Fitting a nanobody to a head-tail connector protein

The chemical problem at this site is how to cover oily side chains while satisfying the polar ones among them. The target is a head-tail connector protein from Secundilactobacillus kimchicus, possibly just one domain of it. Its mostly helical site mixes aromatic rings and small hydrocarbon groups with arginines and asparagines, which are costly to strip of water without a new partner.

Target sequence: MSETSLDDLKVSLRIDGTNSDDMLTRFIETAESFIKNAINSTDDVSDFVAQDKVKPLFETAVIALASVYYEYRSAVSPYSANVVNLSVNAIIGQLRGLYDTYSERGGFCEKS

Starting nanobody: QVQLVESGGGLVQAGGSLRLSCAASGRISDNSLMAWFRQAPGKEREFVAAVLGRDFPDYADSVKGRFTISRDNAKNTVFLQMNSLKPEDTAVYYCAALVPVLRGGIIEVEDYWGQGTQVTVSS

Predicted structure:
């Protein structure tokens, strides 16, 4: 099972140190589960999101959603959820399209 | 379409305790972040505590060890147990929820806020 990098999330949020590691890991895990359900509500998409051509897109969406959890927790004022909706949903659309092709063909037949 | 109502605020002497409650009018999923914020006069609103789902609590450094957030999903209620209260804890306390939802393959992230409950800690 591919795990979205905690270090990549920390770079994205400009977090130094390890004090937040347990919290950020839990945000990643929750975001991963939510994004996987958004790709397909009944299928186990773990093999799909691990594919080389899919994984970077999946991880980008997960980092974006996990960042919403972090910004809400640490914000001086509530973070606007509407900004995340535009970027994450564009990525979800791409992931769903890729998954439709993947599931119809039993995988990505080319190059891999 | 989720309404949050805080209760349990009041006046208490320093060193005392209060328990705040936040009742939600609808079901809030385990993917939802429930949080408490506070705002003292002349200051910006600041984070106090949050719980992701039921068992993922986190706290601002200023309240760690004194405050406990918990959630009872059977009653759609979030609690903030505040112990060892200090005059610096005086503020309006707001309950908030960050609710990701999936609608037709589209993720929407909704946030909801209560009207607040006053906590006053006398020295």
């Amino acid at each position: 099972m591919s795990e979205t990098s905690l270090d990549d999330l920390k770079v994205s949020l400009r977090i130094d140190g390890t004090n937040s590691d347990d919290m950020l890991t839990r945000f990643i895990e929750t975001a991963e589960s939510f994004i996987k359900n958004a790709i397909n509500s009944t299928d186990d998409v773990s093999d799909f999101v691990a594919q080389d051509k899919v994984k970077p897109l999946f991880e980008t969406a997960v980092i974006a959603l996990a960042s919403v959890y972090y910004e809400y927790r640490s914000a001086v004022s509530p973070y606007s959820a509407n900004v995340v909706n535009l970027s994450v949903n564009a990525i979800i659309g791409q992931l769903r399209g890729l998954y439709d092709t993947y599931s119809e063909r039993g995988g990505f037949c080319e190059k891999s | 379409q989720v309404q949050l109502v805080e209760s349990g605020g009041g006046l208490v002497q320093a060193g005392g305790s209060l328990r705040l409650s936040c009742a939600a009018s609808g079901r809030i999923s385990d993917n939802s972040l429930m949080a408490w914020f506070r705002q003292a006069p002349g200051k910006e609103r600041e984070f106090v505590a949050a719980v992701l789902g039921r068992d993922f609590p986190d706290y601002a450094d200023s309240v760690k060890g004194r405050f406990t957030i918990s959630r009872d999903n059977a009653k759609n209620t979030v609690f903030l147990q505040m112990n060892s209260l200090k005059p610096e804890d005086t503020a309006v306390y707001y309950c908030a929820a960050l609710v990701p939802v999936l609608r037709g393959g589209i993720i929407e992230v909704e946030d909801y806020w209560g009207q607040g409950t006053q906590v006053t800690v006398s020295s």

All structures and binding effects here are plausible estimates from computation, and none is measured. Numbering is sequential along each chain and follows no antibody scheme. Replacements are always in the binder, whose recognition loops are CDR1, CDR2 and CDR3. Each step modifies, and is compared with, the reference, meaning the best design so far.

What does Y59V+V109I do to the starting design? In CDR2, the backbone of Y59 hydrogen-bonds to target R73, while V109 in CDR3 only grazes target V68 and A81. The variant is predicted to bind more tightly and becomes the reference. I109 settles against target V68 and N85, and V59 has no lasting contact. Binder D111 gains a hydrogen bond to target Y72, and binder W113 leaves target P78. Isoleucine's extra carbon may fill spare room, though the two replacements are not tested apart.

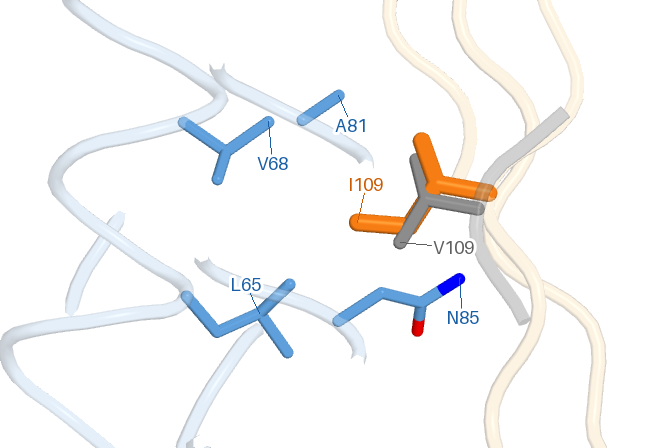
V109I near target L65, V68, A81 and N85, with the old side chain gray, the new one orange and target residues blue. These views use one predicted model apiece and draw its polar contacts as dashes; a bond that most other predictions lack is treated as absent in the text.

How does V101G+I107V affect CDR3? V101 brushes target F34, and I107 rests on target F34 and I92, with a backbone hydrogen bond to N89. Predicted binding is improved, so both replacements are carried forward. G101 remains peripheral, while V107 keeps F34 and the N89 bond but meets V88 instead of I92. The backbones of binder G105 and I109 now bond to target R96 and N85, respectively, although D111 loses its bond to Y72. Smaller residues may let the loop lie closer.

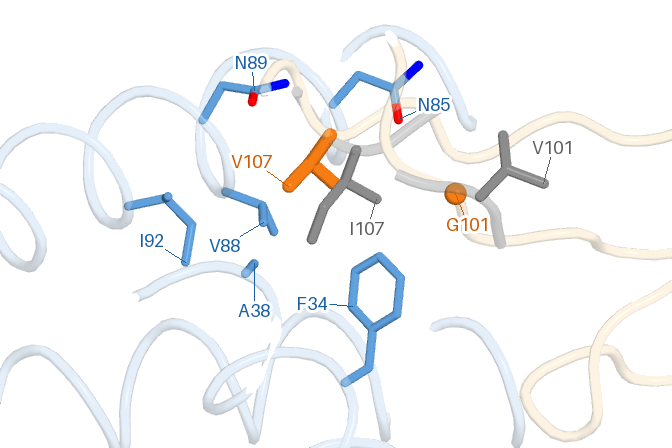
I107V and V101G with target F34, V88, N89 and I92.

What follows from D30R+D111E? D30 in CDR1 skims target T30, and D111 in CDR3 leans on target Y72. This step scores below the reference and is dropped. R30 only brushes target S33, and E111 still meets Y72. The contacts do not explain the decline.

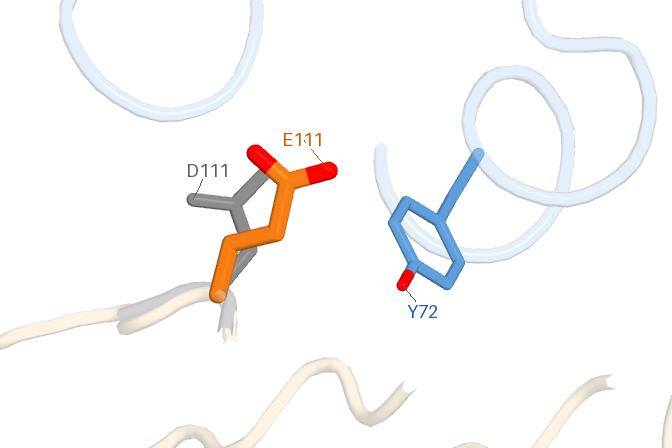
D111E beside target Y72.

How does N31T+L33Y+P57A+I106V fare? In CDR1, N31 contacts target T30 and F34 and bonds through its backbone to Y69, while L33 lies against target Y69 and Y72. P57 in CDR2 has no regular partner, and I106 in CDR3 grazes target N89. The result is superior by the score and becomes the reference. Y33 adds target F27 and R73 to the leucine's contacts, and binder F56 gains contact with target M23. The other replaced positions behave as before. A tyrosine ring plausibly suits these aromatic and arginine neighbors, but the gain belongs to the whole set.

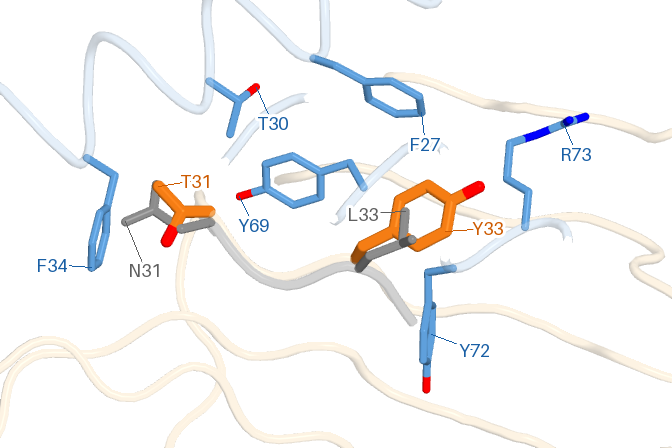
L33Y and N31T among target F27, T30, F34, Y69, Y72 and R73.

What happens with D58V+P100F+G101L+D111F? D58 in CDR2 touches target M23 and forms a salt bridge, a pairing of opposite charges, with R73. In CDR3, P100 sits against target F34, L65 and Y69, G101 skims F34, and D111 meets Y72. The variant is predicted to bind far more weakly and is discarded. F100 adds target V68, F111 adds P78 and A81, and L101 stays marginal. However, V58 retains only M23, and binder I109 loses its backbone bond to N85. The added oily surface apparently cannot offset lost polar pairings or possible crowding.

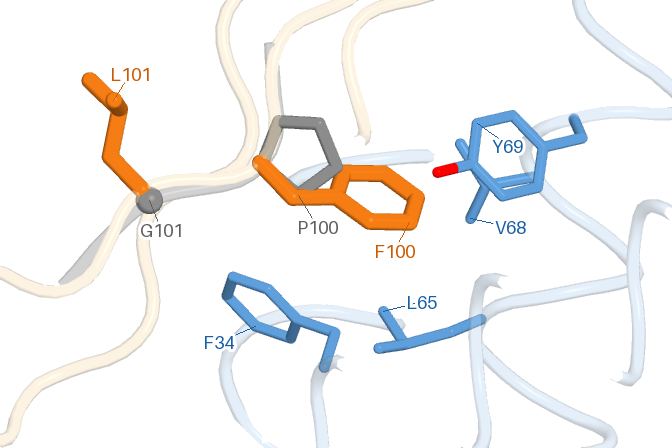
P100F and G101L near target F34, L65, V68 and Y69.

What about D58W+A97M? D58 supplies the salt bridge to target R73, and A97 in CDR3 lightly touches target Y72. Predicted binding is greatly reduced, and the reference stays. W58 contacts target M23, F27 and R73 and bonds to the R73 backbone, while M97 finds no stable partner. Binder Y33 loses target F27, and binder F37 and A96 lose Y72. Tryptophan cannot balance the arginine's charge, and its bulk may displace its neighbors.

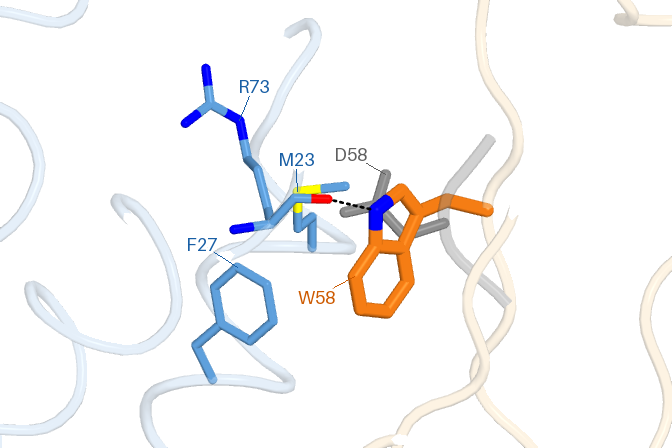
D58W with target M23, F27 and R73.

Where does L52I+D58F lead? Both lie in CDR2, where L52 spans target R26, F27, T30 and Y69 and D58 pairs with R73. The pair is inferior by the score and is set aside. I52 loses R26, while F58 touches M23, F27 and R73 without a salt bridge. New contacts appear elsewhere, including binder F56 with target D22, but the missing charge or isoleucine's different branching may outweigh them.

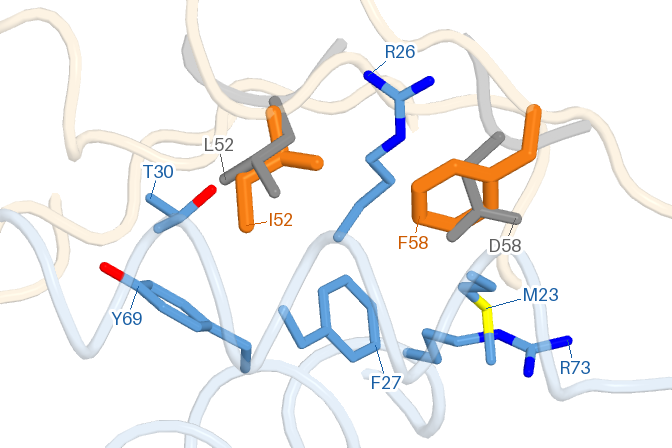
L52I and D58F with target M23, R26, F27, T30, Y69 and R73.

How does CDR3 respond to A96S+P100V+G105Y+D111W? A96 and D111 flank target Y72, P100 meets target F34, L65 and Y69, and the G105 backbone bonds to target R96. The design scores below the reference and is not kept. S96 hydrogen-bonds to Y72, V100 preserves the proline's contacts, Y105 keeps its bond and also lies along R96, and W111 extends to target A75, V76 and P78. Yet binder D58 loses target M23, and I109 loses V68. Local gains may come at the expense of the overall fit.

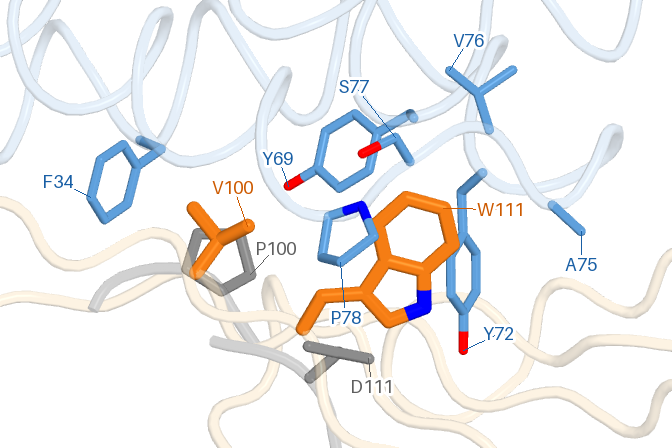
D111W and P100V near target F34, Y69, Y72, A75, V76 and P78.

What is the effect of L98R+G101L? L98 in CDR3 nestles among target V68, Y69 and Y72, while G101 sits at the edge of target F34. The variant is far inferior by the score and is rejected. No dependable binding arrangement emerges, so new contacts cannot be assigned. Burying a charge among these largely nonpolar groups is probably costly, and L101 may also restrict the loop.

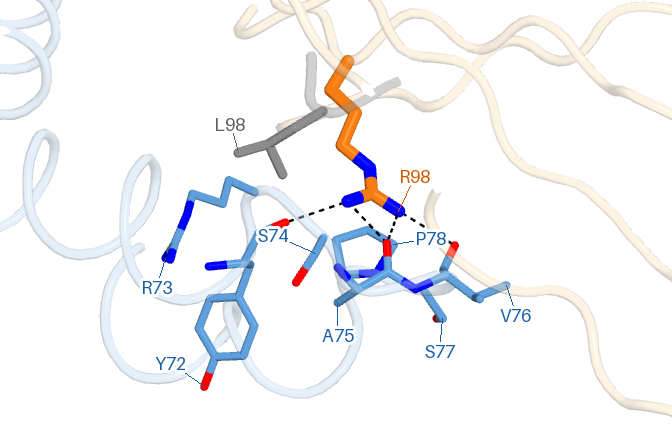
L98R with target Y72, R73, A75, V76 and P78.

And Y33G+L52N? Y33 covers target F27, Y69, Y72 and R73, and L52 shares F27 and Y69 while also reaching R26 and T30. This design is predicted to bind much more weakly, leaving the reference in place. Its position on the target is uncertain. Removing a ring and making the adjoining leucine polar probably takes away much of the cover for the target's aromatic patch.

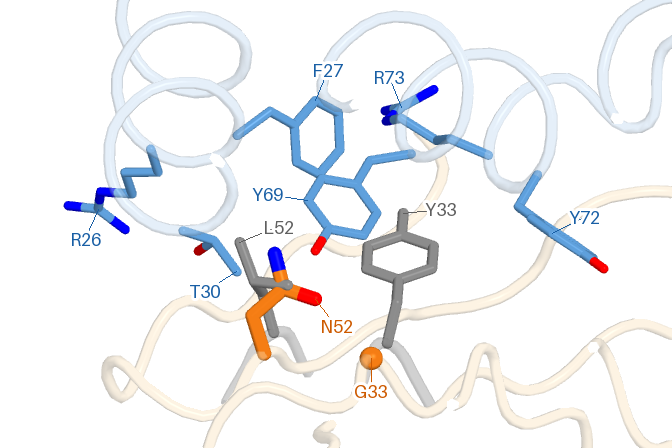
L52N and Y33G with target R26, F27, T30, Y69, Y72 and R73.

What comes of L98V+L102S? In CDR3, L98 contacts target V68, Y69 and Y72, and L102 rests against target F34 and A38. Predicted binding is sharply reduced, and neither replacement is retained. V98 keeps the tyrosines but misses V68, S102 has no steady partner, and binder I109 also loses V68. Binder A97, Y112 and W113 gain hydrogen bonds to Y72, which seem a poor substitute for the leucines' nonpolar reach.

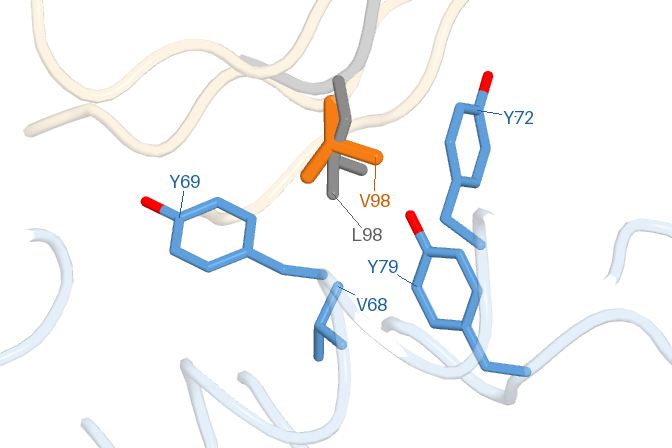
L98V beside target V68, Y69, Y72 and Y79.

How does Y33P+L52H compare? The binder's Y33 and L52 both lie against target F27 and Y69, with Y33 also reaching Y72 and R73. The variant scores far below the reference and is dropped. P33 holds only Y69 and Y72, and H52 meets M23 and F27, giving up R26, T30 and Y69. Binder T31 loses target F34 and its backbone bond to Y69. The changed shapes probably alter how CDR1 and CDR2 sit together on the helices.

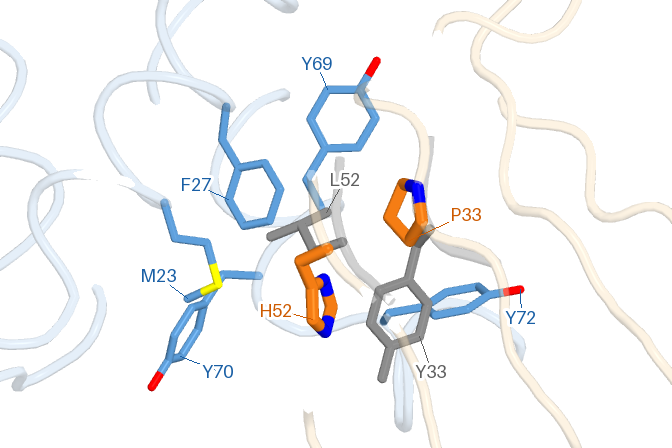
L52H and Y33P near target M23, F27, Y69 and Y72, with the old binder laid onto the new pose.

What does L52P+F56Y+I109V+Y112Q bring? In CDR2, L52 spans target R26, F27, T30 and Y69, and F56 covers target M23 and R26. In CDR3, I109 contacts target L65, V68, A81 and N85, and Y112 grazes Y72. Predicted binding is strongly reduced, so the reference stands. P52 merely skims R26 and T30, and V109 keeps only A81 and the backbone bond to N85. Y56 adds target D22, and Q112 remains marginal. Thinner packing at 52 and 109 is the likely cost, consistent with the earlier gain that included V109I.

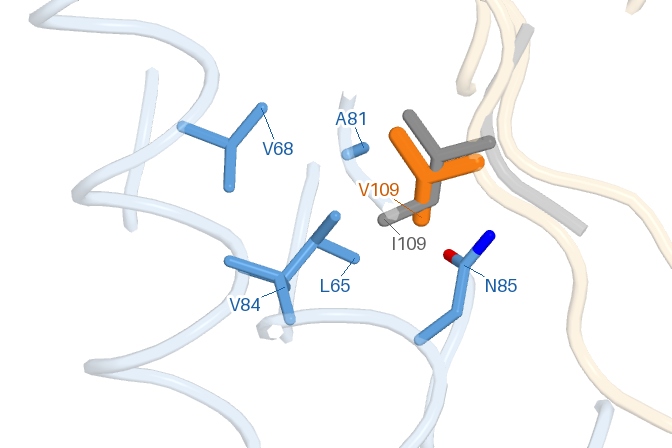
I109V with target L65, V68, A81, V84 and N85.

What changes with L102V+E108Y? Within CDR3, L102 contacts target F34 and A38, and E108 brushes target N85. The design is predicted to bind more weakly and is not adopted. Both new residues keep the old partners, but binder P100 loses target L65, G105 loses its bond to R96, and V107 no longer nestles against N89. The loop may shift as the shorter valine maintains its contacts.

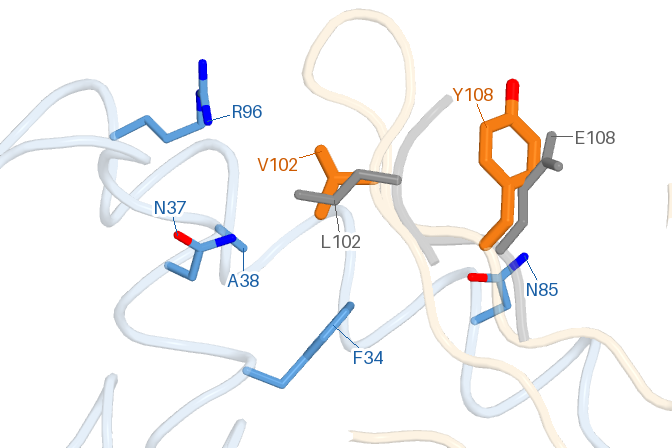
L102V and E108Y near target F34, N37, A38, N85 and R96.

How does D30N+D55T+A97L+P100A turn out? D30 and A97 lightly touch target T30 and Y72, respectively. D55 in CDR2 forms a salt bridge with target R26, and P100 meets target F34, L65 and Y69. The combination is far inferior by the score and is discarded. N30 and L97 stay peripheral, T55 only grazes R26, and A100 loses Y69. The broken charge pair and the loss of proline's shape and rigidity are both plausible causes.

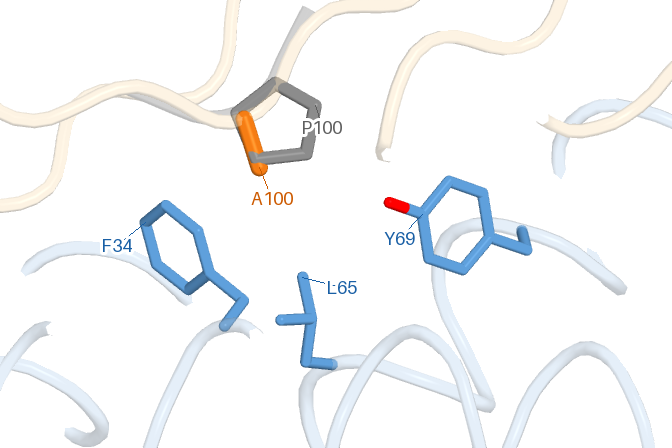
P100A beside target F34, L65 and Y69.

What results from T31I+D58G+V107T+D111G? T31 contacts target T30 and F34 and bonds to Y69, while D58 pairs with target R73. V107 sits against target F34, V88 and N89, and D111 against Y72. The variant scores far below the reference and is not carried forward. It cannot be placed reliably on the target. Losing the salt bridge and putting a hydroxyl into the oily contact at 107 may both contribute, but no single cause is isolated.

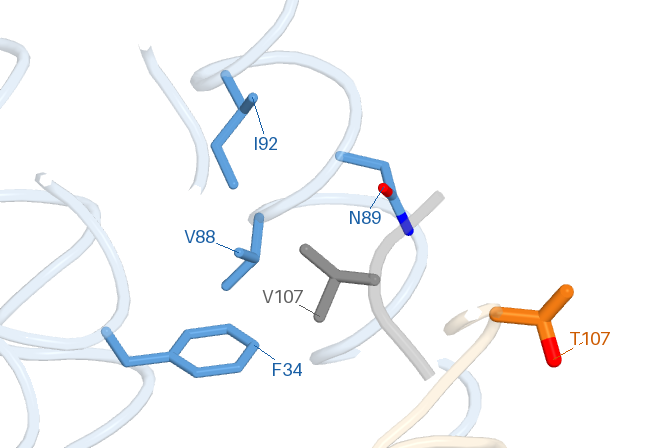
V107T with target F34, V88, N89 and I92, the variant laid onto the earlier design's pose.

What does Y33S+L98D do? The binder's Y33 and L98 share target Y69 and Y72, with Y33 also covering F27 and R73 and L98 reaching V68. Predicted binding is heavily reduced, and the reference is retained. Again, no trustworthy arrangement emerges. Serine is probably too small to cover the rings, and aspartate, like arginine before it, brings a charge to a spot that seems to prefer hydrocarbon.

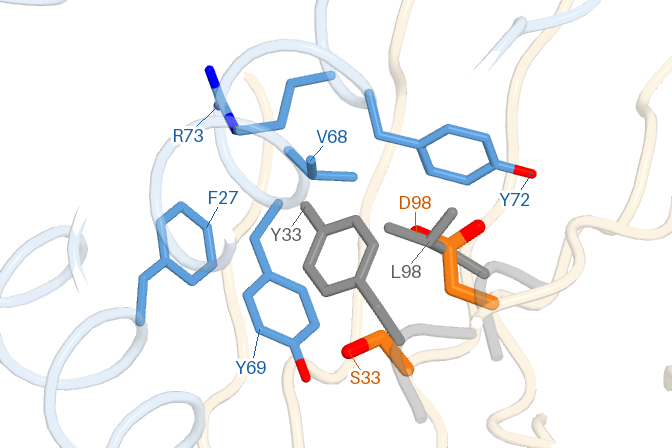
L98D and Y33S with target F27, V68, Y69, Y72 and R73, the variant laid onto the earlier design's pose.

The best design overall is the one from the fourth step, carrying N31T+L33Y+P57A+Y59V+V101G+I106V+I107V+V109I. It is predicted to bind far more tightly than the start, and its interface is modelled with confidence.

Final nanobody: QVQLVESGGGLVQAGGSLRLSCAASGRISDTSYMAWFRQAPGKEREFVAAVLGRDFADVADSVKGRFTISRDNAKNTVFLQMNSLKPEDTAVYYCAALVPGLRGGVVEIEDYWGQGTQVTVSS

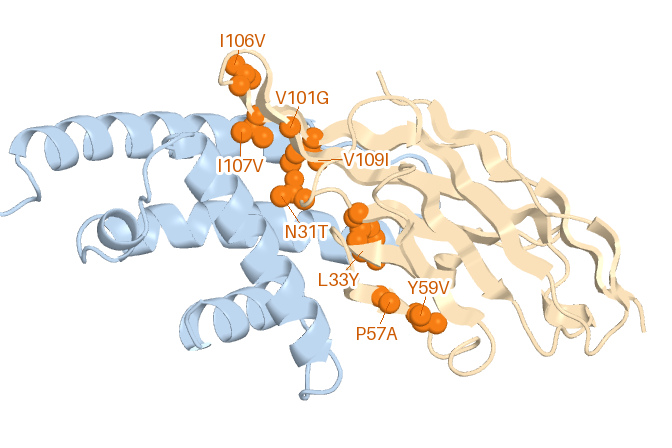
The whole final complex, with the target pale blue, the binder pale orange and side chains that differ from the start shown as orange spheres.

What does this target want from a binder? The predictions favor close nonpolar cover for target F27, F34, V68, Y69 and Y72. In the binder, that means tyrosine at 33, leucines at 52, 98 and 102, proline at 100, valine at 107 and isoleucine at 109, supported by framework F37 and F47 and by F56. They also favor aspartates at 55 and 58, facing target R26 and R73, and a loop geometry that lets the backbones of T31, G105, V107 and I109 bond to target Y69, R96, N89 and N85, respectively.

Since replacements always came in groups, each individual preference is an inference. With that caution, the predictions argue against charge at binder position 98, small or polar substitutes at the main nonpolar positions, leucine in place of G101, and giving up either arginine's acidic partner. Aromatic rings at 58, 100 or 111 add contacts, yet every design carrying one scores below its reference.